# Side-chain replacements in a minibinder for prefoldin subunit 2

Target, eukaryotic prefoldin subunit 2: MAAQQVSVKKQQELQTQYTNYKDTLQQVARKIGDVEQEAEEHKLVLETLEPLPGDRKCFRLINGVLVERTVKDVVPALKTNAEGLRKVLEDLVKQYKTKEDDFEKWKKRNNVQVVQS

Starting binder, 93 residues: SRSFESILRAFLARESSPEVRAFLRAALRMARRAARGDGTLVFDEDGVFEQIDSLSRDEAERYGRVLVELFSSSPEPAARAFAERILDRVRSR

Structure prediction before any mutation:
């Protein structure tokens, strides 16, 4: 398709939309990385606690307060949190892929000529 | 009273031991997540004592001082009682 000269106003609109797509994808990618790190932290703590006796005393930091628990109380709570993080990660990956596909379609529809800003 | 996070930052600013610094950095990262209600920072009681026993005398005292401050600042009586046990363990090295 031959490139057509677009108005200055249209070029500004396209540049704004391009930046919004890039910023959103960057935001979601950062969130994915954060969630992945938190999930890894849960895995490491669980690997430490799971071989311990269930009646072993421990302290968990909850809302800035060290609270006495046992391993049998903490392990299921951490497993529940880890499963929640897996679901959040799954949703974020879907969001990223959907936004990435939308971005590619938008670029094709508008014959985007990227100008570095 | 001082927050859990502010205590960790104060100790990290003064600490030179690589081992104790590694603990402080990991604990600080986990404490920041726990401020939102979900926490991975867990202190296994016997694990704390095993760590104290395995470190050099100097490192055990520095590690123990951090934990004593963290646990003694807690509103929970069980945490303050644990701080006393930590102090006793370090002193018995």
């Amino acid at each position: 398709m031959a490139a057509q000269q677009v108005s200055v106003k249209k070029q500004q609109e396209l540049q704004t939309q391009y930046t919004n797509y890039k910023d959103t994808l960057q935001q979601v990618a950062r969130k994915i990385g954060d969630v992945e790190q938190e999930a890894e932290e849960h895995k490491l703590v669980l690997e430490t606690l799971e071989p311990l006796p269930g009646d072993r005393k421990c302290f968990r930091l909850i809302n800035g307060v060290l609270v006495e628990r046992t391993v049998k109380d903490v392990v299921p709570a951490l497993k529940t949190n880890a499963e929640g993080l897996r679901k959040v990660l799954e949703d974020l990956v879907k969001q990223y892929k959907t936004k990435e596909d939308d971005f590619e379609k938008w670029k094709k529809r508008n014959n985007v000529q990227v100008v570095q800003s | 009273s001082r927050s859990f996070e502010s205590i960790l930052r104060a100790f990290l600013a003064r600490e030179s031991s690589p081992e104790v610094r590694a603990f402080l950095r990991a604990a600080l990262r986990m404490a920041r997540r726990a401020a939102r209600g979900d926490g991975t920072l867990v202190f296994d009681e016997d694990g704390v004592f095993e760590q104290i026993d395995s470190l050099s005398r100097d490192e055990a005292e520095r590690y123990g001082r951090v934990l004593v401050e963290l646990f003694s600042s807690s509103p929970e009586p069980a945490a303050r009682a644990f701080a006393e046990r930590i102090l006793d363990r370090v002193r018995s090295r």

The site combines a pair of target strands, spanning Lys57 to Glu68, with a neighbouring helix bearing Glu38, Glu41, His42 and Val45. Binder residues 41 to 45 run alongside the first strand and hydrogen-bond to its backbone. Binder helices cover the target's Phe59, Leu61 and Leu66, while binder arginines face the acidic helix.

Every structure and every effect on binding described here comes from computation rather than experiment. Each variant is built on, and compared with, the best design so far, called the incumbent. Replacements are always in the binder and come in pairs, so neither member can be judged alone.

## The binder's strand and the loop before it

If we introduce Val42 to Met and Phe43 to Leu, the prediction is much looser binding. The incumbent's Val42 nestles among target Val45, Leu49, Cys58 and Arg60, while its Phe43 bonds to the backbone of target Phe59 and touches Leu66. The variant cannot be placed reliably. Methionine may be too long for the pocket, and both replacements favor strand geometry less.

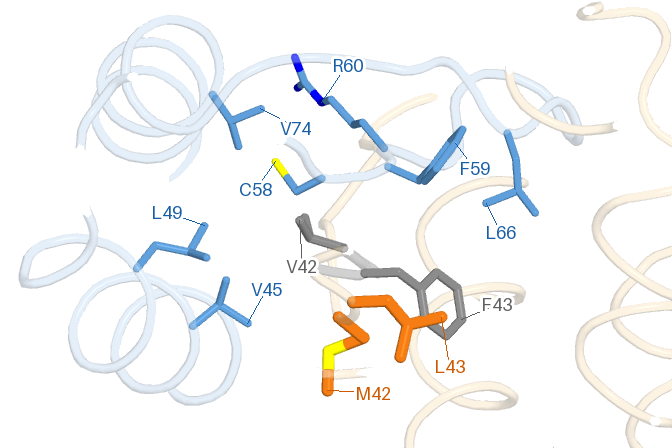
Val42 to Met and Phe43 to Leu near target Val45, Cys58, Phe59 and Leu66, with old side chains gray, new ones orange and target residues blue. Dashes in these pictures mark polar contacts in a single prediction; the discussion ignores those that don't recur across predictions.

Next come Ala34 to Val and Thr40 to Pro. Predicted call: enhanced binding, so this becomes the incumbent. Residue 34 leaves target Leu61 for the helix, touching Asp34 and Val35 and making a backbone hydrogen bond to Glu38. Pro40 keeps threonine's contact with target His42 and adds Glu41. Binder Asp38 and Ser74 gain hydrogen bonds to target Asn81 and Leu66, respectively, although binder Arg33 releases target Gln37 and Glu41. Proline may stiffen the loop in a shape that suits the helix.

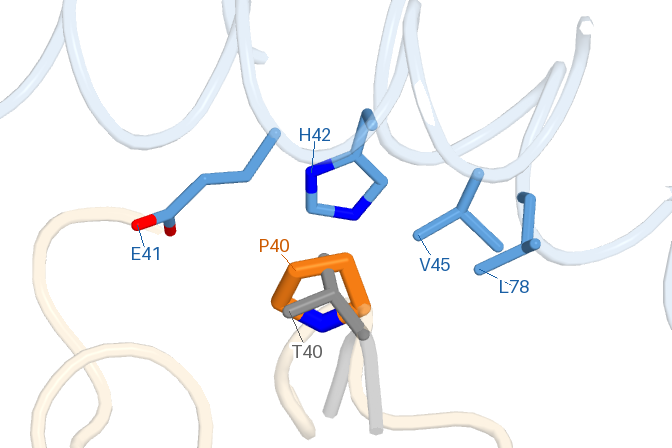
Thr40 to Pro beside target Glu41, His42 and Val45.

## Around target Arg56, Phe59 and Glu68

According to the prediction, the variant with Asp44 to Tyr and Phe82 to Glu binds far worse than the incumbent. No trustworthy arrangement emerges. Tyrosine cannot reproduce Asp44's salt bridge with target Arg56, and glutamate puts a charge where an aromatic ring rested on target Phe59. Either could explain the loss.

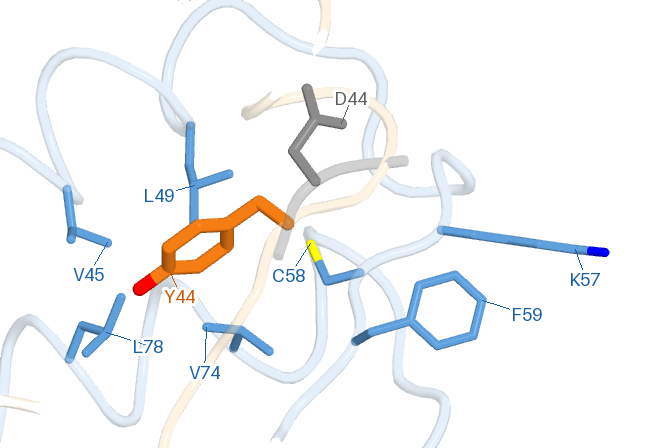
Asp44 to Tyr, shown with target Leu49, Lys57, Cys58 and Phe59.

Introduced into this binder, Arg29 to Gln and Ala79 to Leu are a large predicted setback. The incumbent's Arg29 touches target Gln37 and pairs with Glu41, and its Ala79 sits against target Phe59. The variant's position is uncertain, but glutamine forfeits the charge pairing and leucine may overfill a space suited to a methyl group.

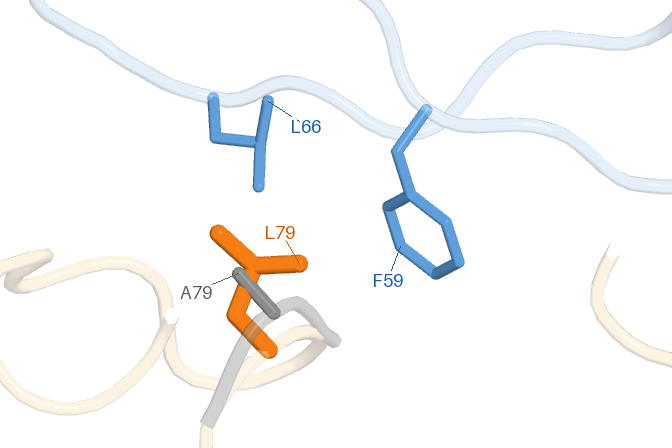
Ala79 to Leu near target Phe59 and Leu66.

With Asp46 to Glu and Glu76 to Arg, we can expect tighter binding, and both are carried forward. Glu46 still lies against target Arg56 but loses aspartate's salt bridge. Where Glu76 only grazed target Val65 and Leu66, Arg76 leans on Val65 and forms a salt bridge with Glu68. Binder Glu45 also no longer sits close to that like charge, binder Arg33 regains target Glu41, and binder Val42 reaches target Val74. Better charge matching around Glu68 is a plausible explanation.

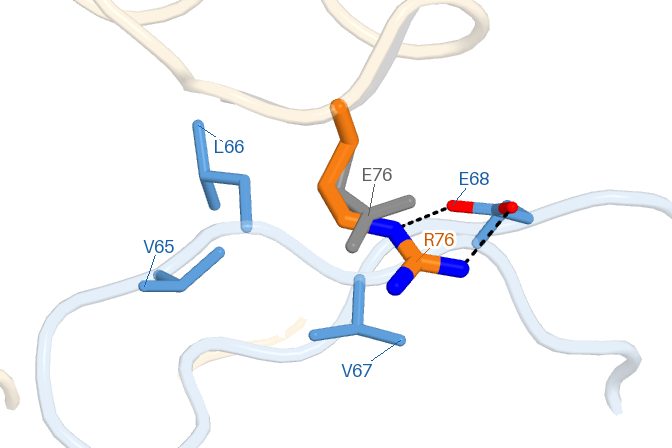
Glu76 to Arg beside target Val65 and Glu68.

## Along the target's strands

Now consider Phe4 to Tyr and Pro40 to Arg. Predicted call: sharply reduced binding. The model finds no convincing way to dock this variant. Phe4 lies on target Leu61 and Leu66, where a hydroxyl could be awkward to bury. Arginine, meanwhile, trades the compact ring against target Glu41 and His42 for a long, flexible side chain.

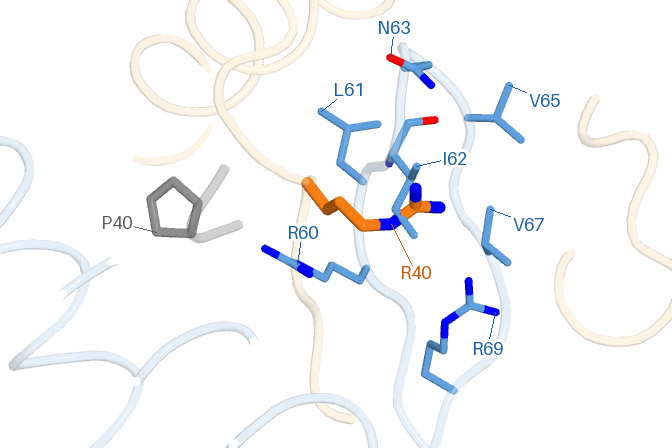
Pro40 to Arg, overlaid on the earlier design's pose, with target Arg60, Leu61, Ile62 and Asn63.

The prediction has the variant with Leu41 to Gly and Glu45 to Ala binding much more weakly than the incumbent. The original residues bond to the backbones of target Leu61 and Lys57, respectively, and also pack on Leu61, Lys57 and Phe59. The variant has no dependable binding position. Backbone bonds remain chemically possible, but the shortened side chains probably give them too little support.

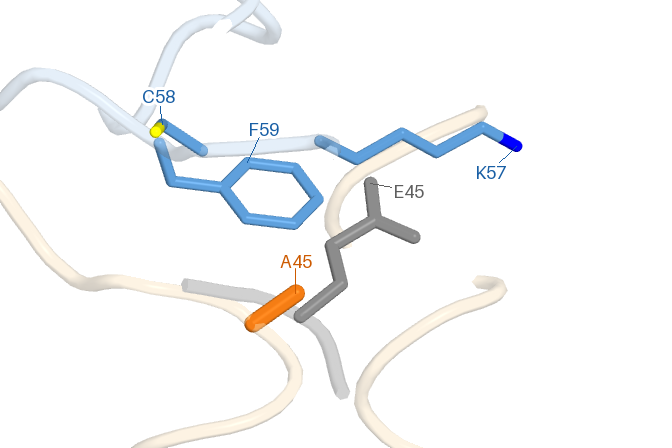
Glu45 to Ala beside target Lys57, Cys58 and Phe59.

Phe43 to Glu and Phe71 to Asp, introduced together, are a severe setback for modelled binding. Both rings touch target Leu66 in the incumbent, and Phe71 also covers target Phe59. No credible complex results, as one might expect when acids must shed their water to face a hydrophobic surface.

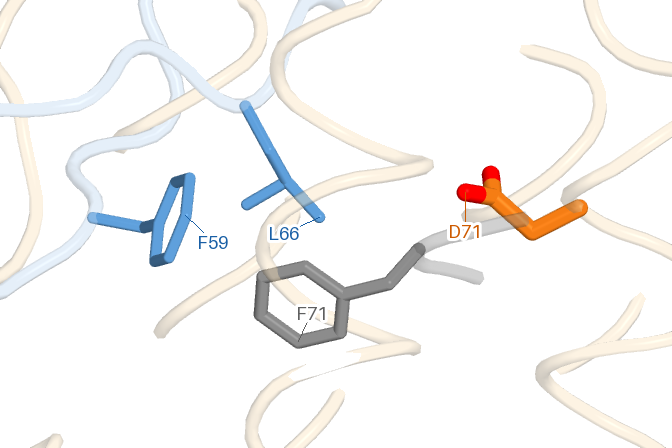
Phe71 to Asp, overlaid on the earlier design's pose, near target Phe59 and Leu66.

If we introduce Arg29 to Asn and Leu41 to Gln, predicted binding is far looser. Gln41 preserves both the backbone bond and the packing with target Leu61. The short, neutral Asn29, however, keeps no lasting contact, giving up target Gln37 and the salt bridge to Glu41. Binder Gly39 also loses its hydrogen bond to target Arg60, and binder Val42 loses target Val74. Keeping the backbone pairing appears insufficient by itself.

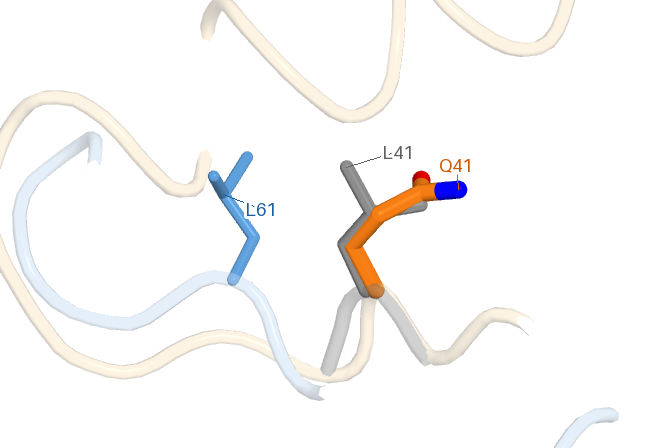
Leu41 to Gln against target Leu61.

The next pair is Phe43 to Val and Ala78 to Ile. Predicted call: greatly reduced binding, with the variant's placement left in doubt. Valine suits a strand but may not reach target Leu66 as phenylalanine does. Ala78 fits against target Phe59 and Glu68, where a branched isoleucine could force the surfaces apart.

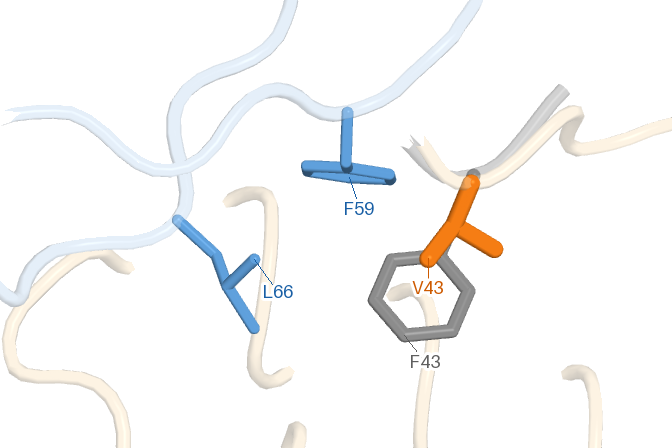
Phe43 to Val near target Phe59 and Leu66.

## The margins of the interface

According to the prediction, the variant with Arg29 to Tyr and Arg76 to Ser binds far less well than the incumbent. It yields no well-defined complex. Neither new side chain is charged, so the salt bridges to target Glu41 and Glu68 cannot form, which plausibly loosens opposite sides of the interface at once.

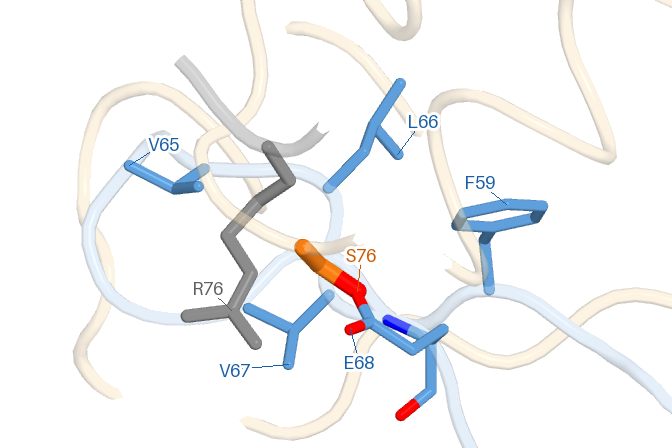
Arg76 to Ser, overlaid on the earlier design's pose, near target Val65 and Glu68.

In this binder, Glu50 to Met and Leu70 to Ile amount to a major predicted setback. Glu50 has no persistent target contact and Leu70 only brushes target Leu66, yet the variant cannot be docked with confidence. The contacts do not explain this result.

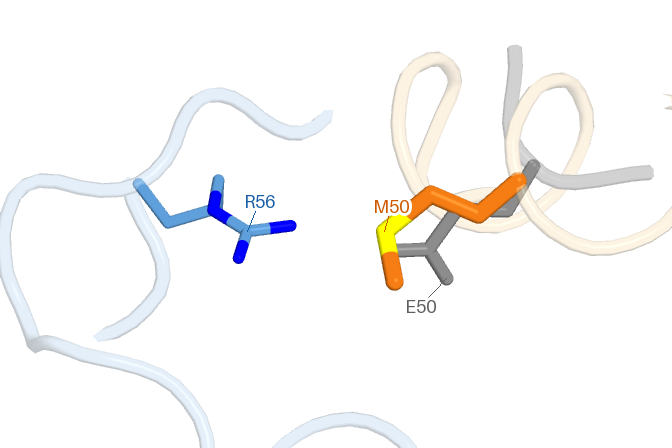
Glu50 to Met near target Arg56.

## Between the target's helix and strand

If we introduce Asp38 to Leu and Val42 to Ile, we should expect much looser binding. Asp38's backbone hydrogen bonds to target Arg60 and Asn81 disappear, and Leu38 merely skims target Asp34 and Glu38. Ile42 retains target Cys58 and Arg60 but loses Val45, Leu49 and Val74. Binder Arg29 lets go of target Glu41, and new contacts from binder Arg33 and Pro40 do not compensate. Even one extra carbon may keep residue 42 from seating fully.

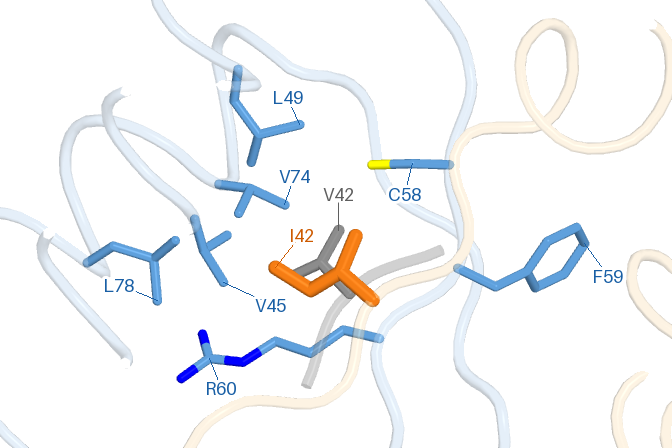
Val42 to Ile among target Val45, Leu49, Cys58, Arg60 and Val74.

Now take Met30 to Leu with Val42 to Ile. Predicted call: strongly reduced binding. Met30 normally rests on target Glu41, which the shorter leucine may struggle to reach, though the variant's structure is too uncertain to tell. Isoleucine fares poorly with a different partner here, strengthening the suspicion that the pocket prefers valine without proving it.

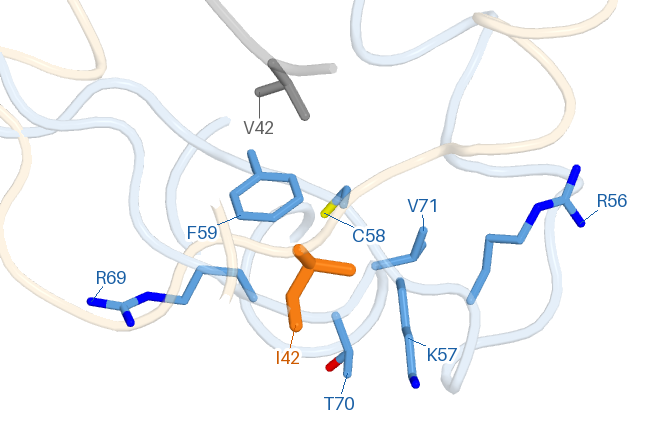
Val42 to Ile, overlaid on the earlier design's pose, with target Arg56, Lys57, Cys58 and Phe59.

By the prediction, the variant with Val42 to Glu and Phe71 to Ser binds far worse than the incumbent. No reliable binding mode appears. Glutamate brings a charge to the largely nonpolar pocket lined by target Val45, Leu49 and Val74, and serine is probably too small and polar to cover target Phe59 and Leu66.

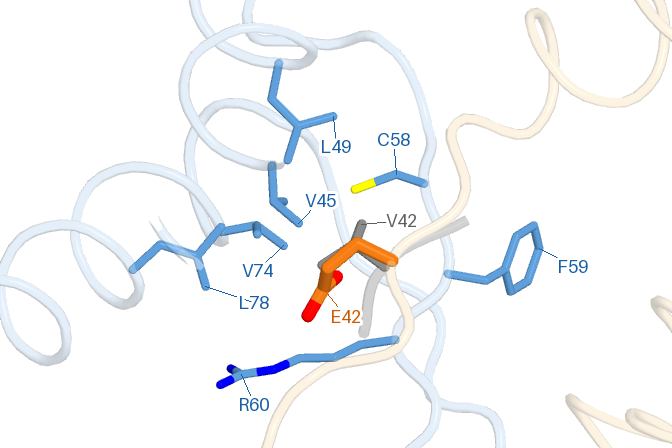
Val42 to Glu among target Val45, Leu49, Arg60 and Val74.

## The binder's flanking helices

Introduced together, Glu46 to Asp and Phe71 to Leu are a predicted setback. Asp46 recovers the salt bridge to target Arg56, Leu71 still touches target Phe59 and Leu66, and binder Met30 gains target Val45. However, binder Val42, Arg76 and Ala79 lose target Val74, Val65 and Phe59, respectively. The smaller leucine may let the surrounding packing shift, at a cost the salt bridge does not repay.

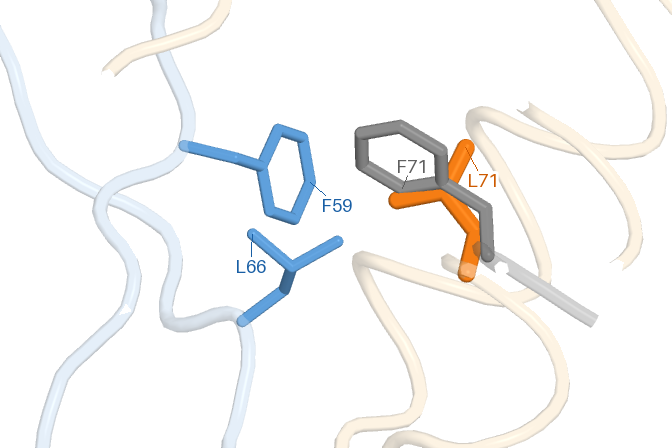
Phe71 to Leu against target Phe59 and Leu66.

With Leu41 to Ala and Glu50 to Val, the model predicts much looser binding and settles on no clear arrangement. Alanine removes most of the side chain that packs on target Leu61. Glu50 has no regular target contact to lose, but valine is less favorable in a helix and could disturb the binder itself.

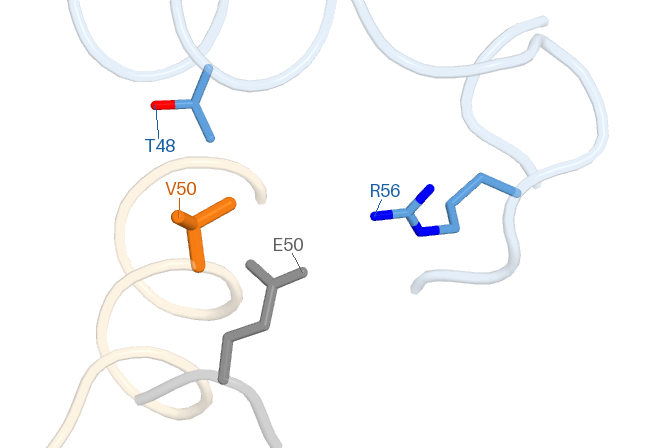
Glu50 to Val, overlaid on the earlier design's pose, near target Thr48 and Arg56.

Now consider Phe4 to Met and Met30 to Arg. Predicted call: enhanced binding, making this the incumbent. Met4 keeps the ring's contacts with target Leu61 and Leu66. Arg30 still lies against target Glu41, but adds a salt bridge to it and reaches Val45. Binder Asp44 gains packing on target Arg56, while binder Arg33 releases target Glu38 and Glu41 and binder Gly39 loses its bond to target Arg60. Arginine seems well suited here, offering a nonpolar stem for the valine and a charged tip for the glutamate.

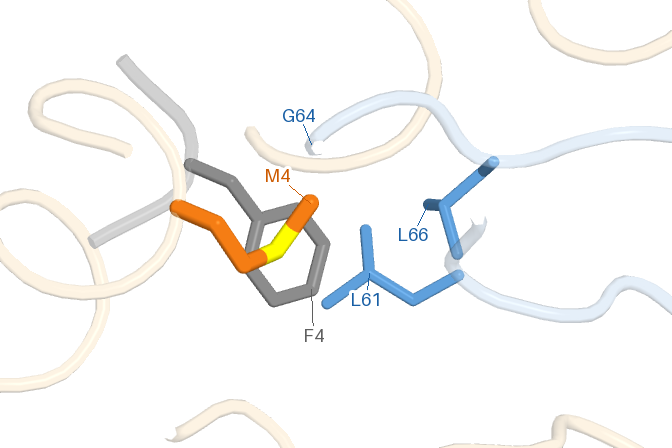
Phe4 to Met beside target Leu61, Gly64 and Leu66.

## The complete interface

The best design overall carries Met4, Arg30, Val34, Pro40, Glu46 and Arg76. It is predicted to bind far better than the starting binder, with a confidently modelled interface.

Final binder: SRSMESILRAFLARESSPEVRAFLRAALRRARRVARGDGPLVFDEEGVFEQIDSLSRDEAERYGRVLVELFSSSPRPAARAFAERILDRVRSR

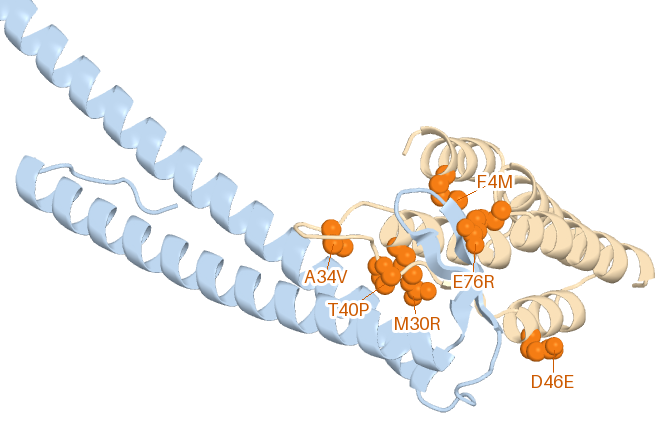
The whole final complex, with the target pale blue, the binder pale orange and side chains that differ from the start as orange spheres.

The predictions favor a binder that pairs its backbone with target Lys57, Phe59 and Leu61 through Glu45, Phe43 and Leu41, with valine at 42 filling the pocket between helix and strand. They favor hydrophobic cover for target Phe59, Leu61 and Leu66: phenylalanines at binder positions 43, 71 and 82, leucine at 41, methionine at 4, and small alanines at 78 and 79.

Around this core, the favored binder matches charges, with Arg29 and Arg30 facing target Glu41, Arg76 facing target Glu68, and Asp44 facing target Arg56. Its loop brings Val34 and Pro40 against the target helix and uses Asp38 for hydrogen bonds.

Although each preference rests on paired replacements, the predictions argue against putting acids on the hydrophobic face, enlarging binder Val42, Ala78 or Ala79, trimming binder Leu41, Phe43 or Phe71, and removing the positive charge that binder Arg29 presents to the acidic helix.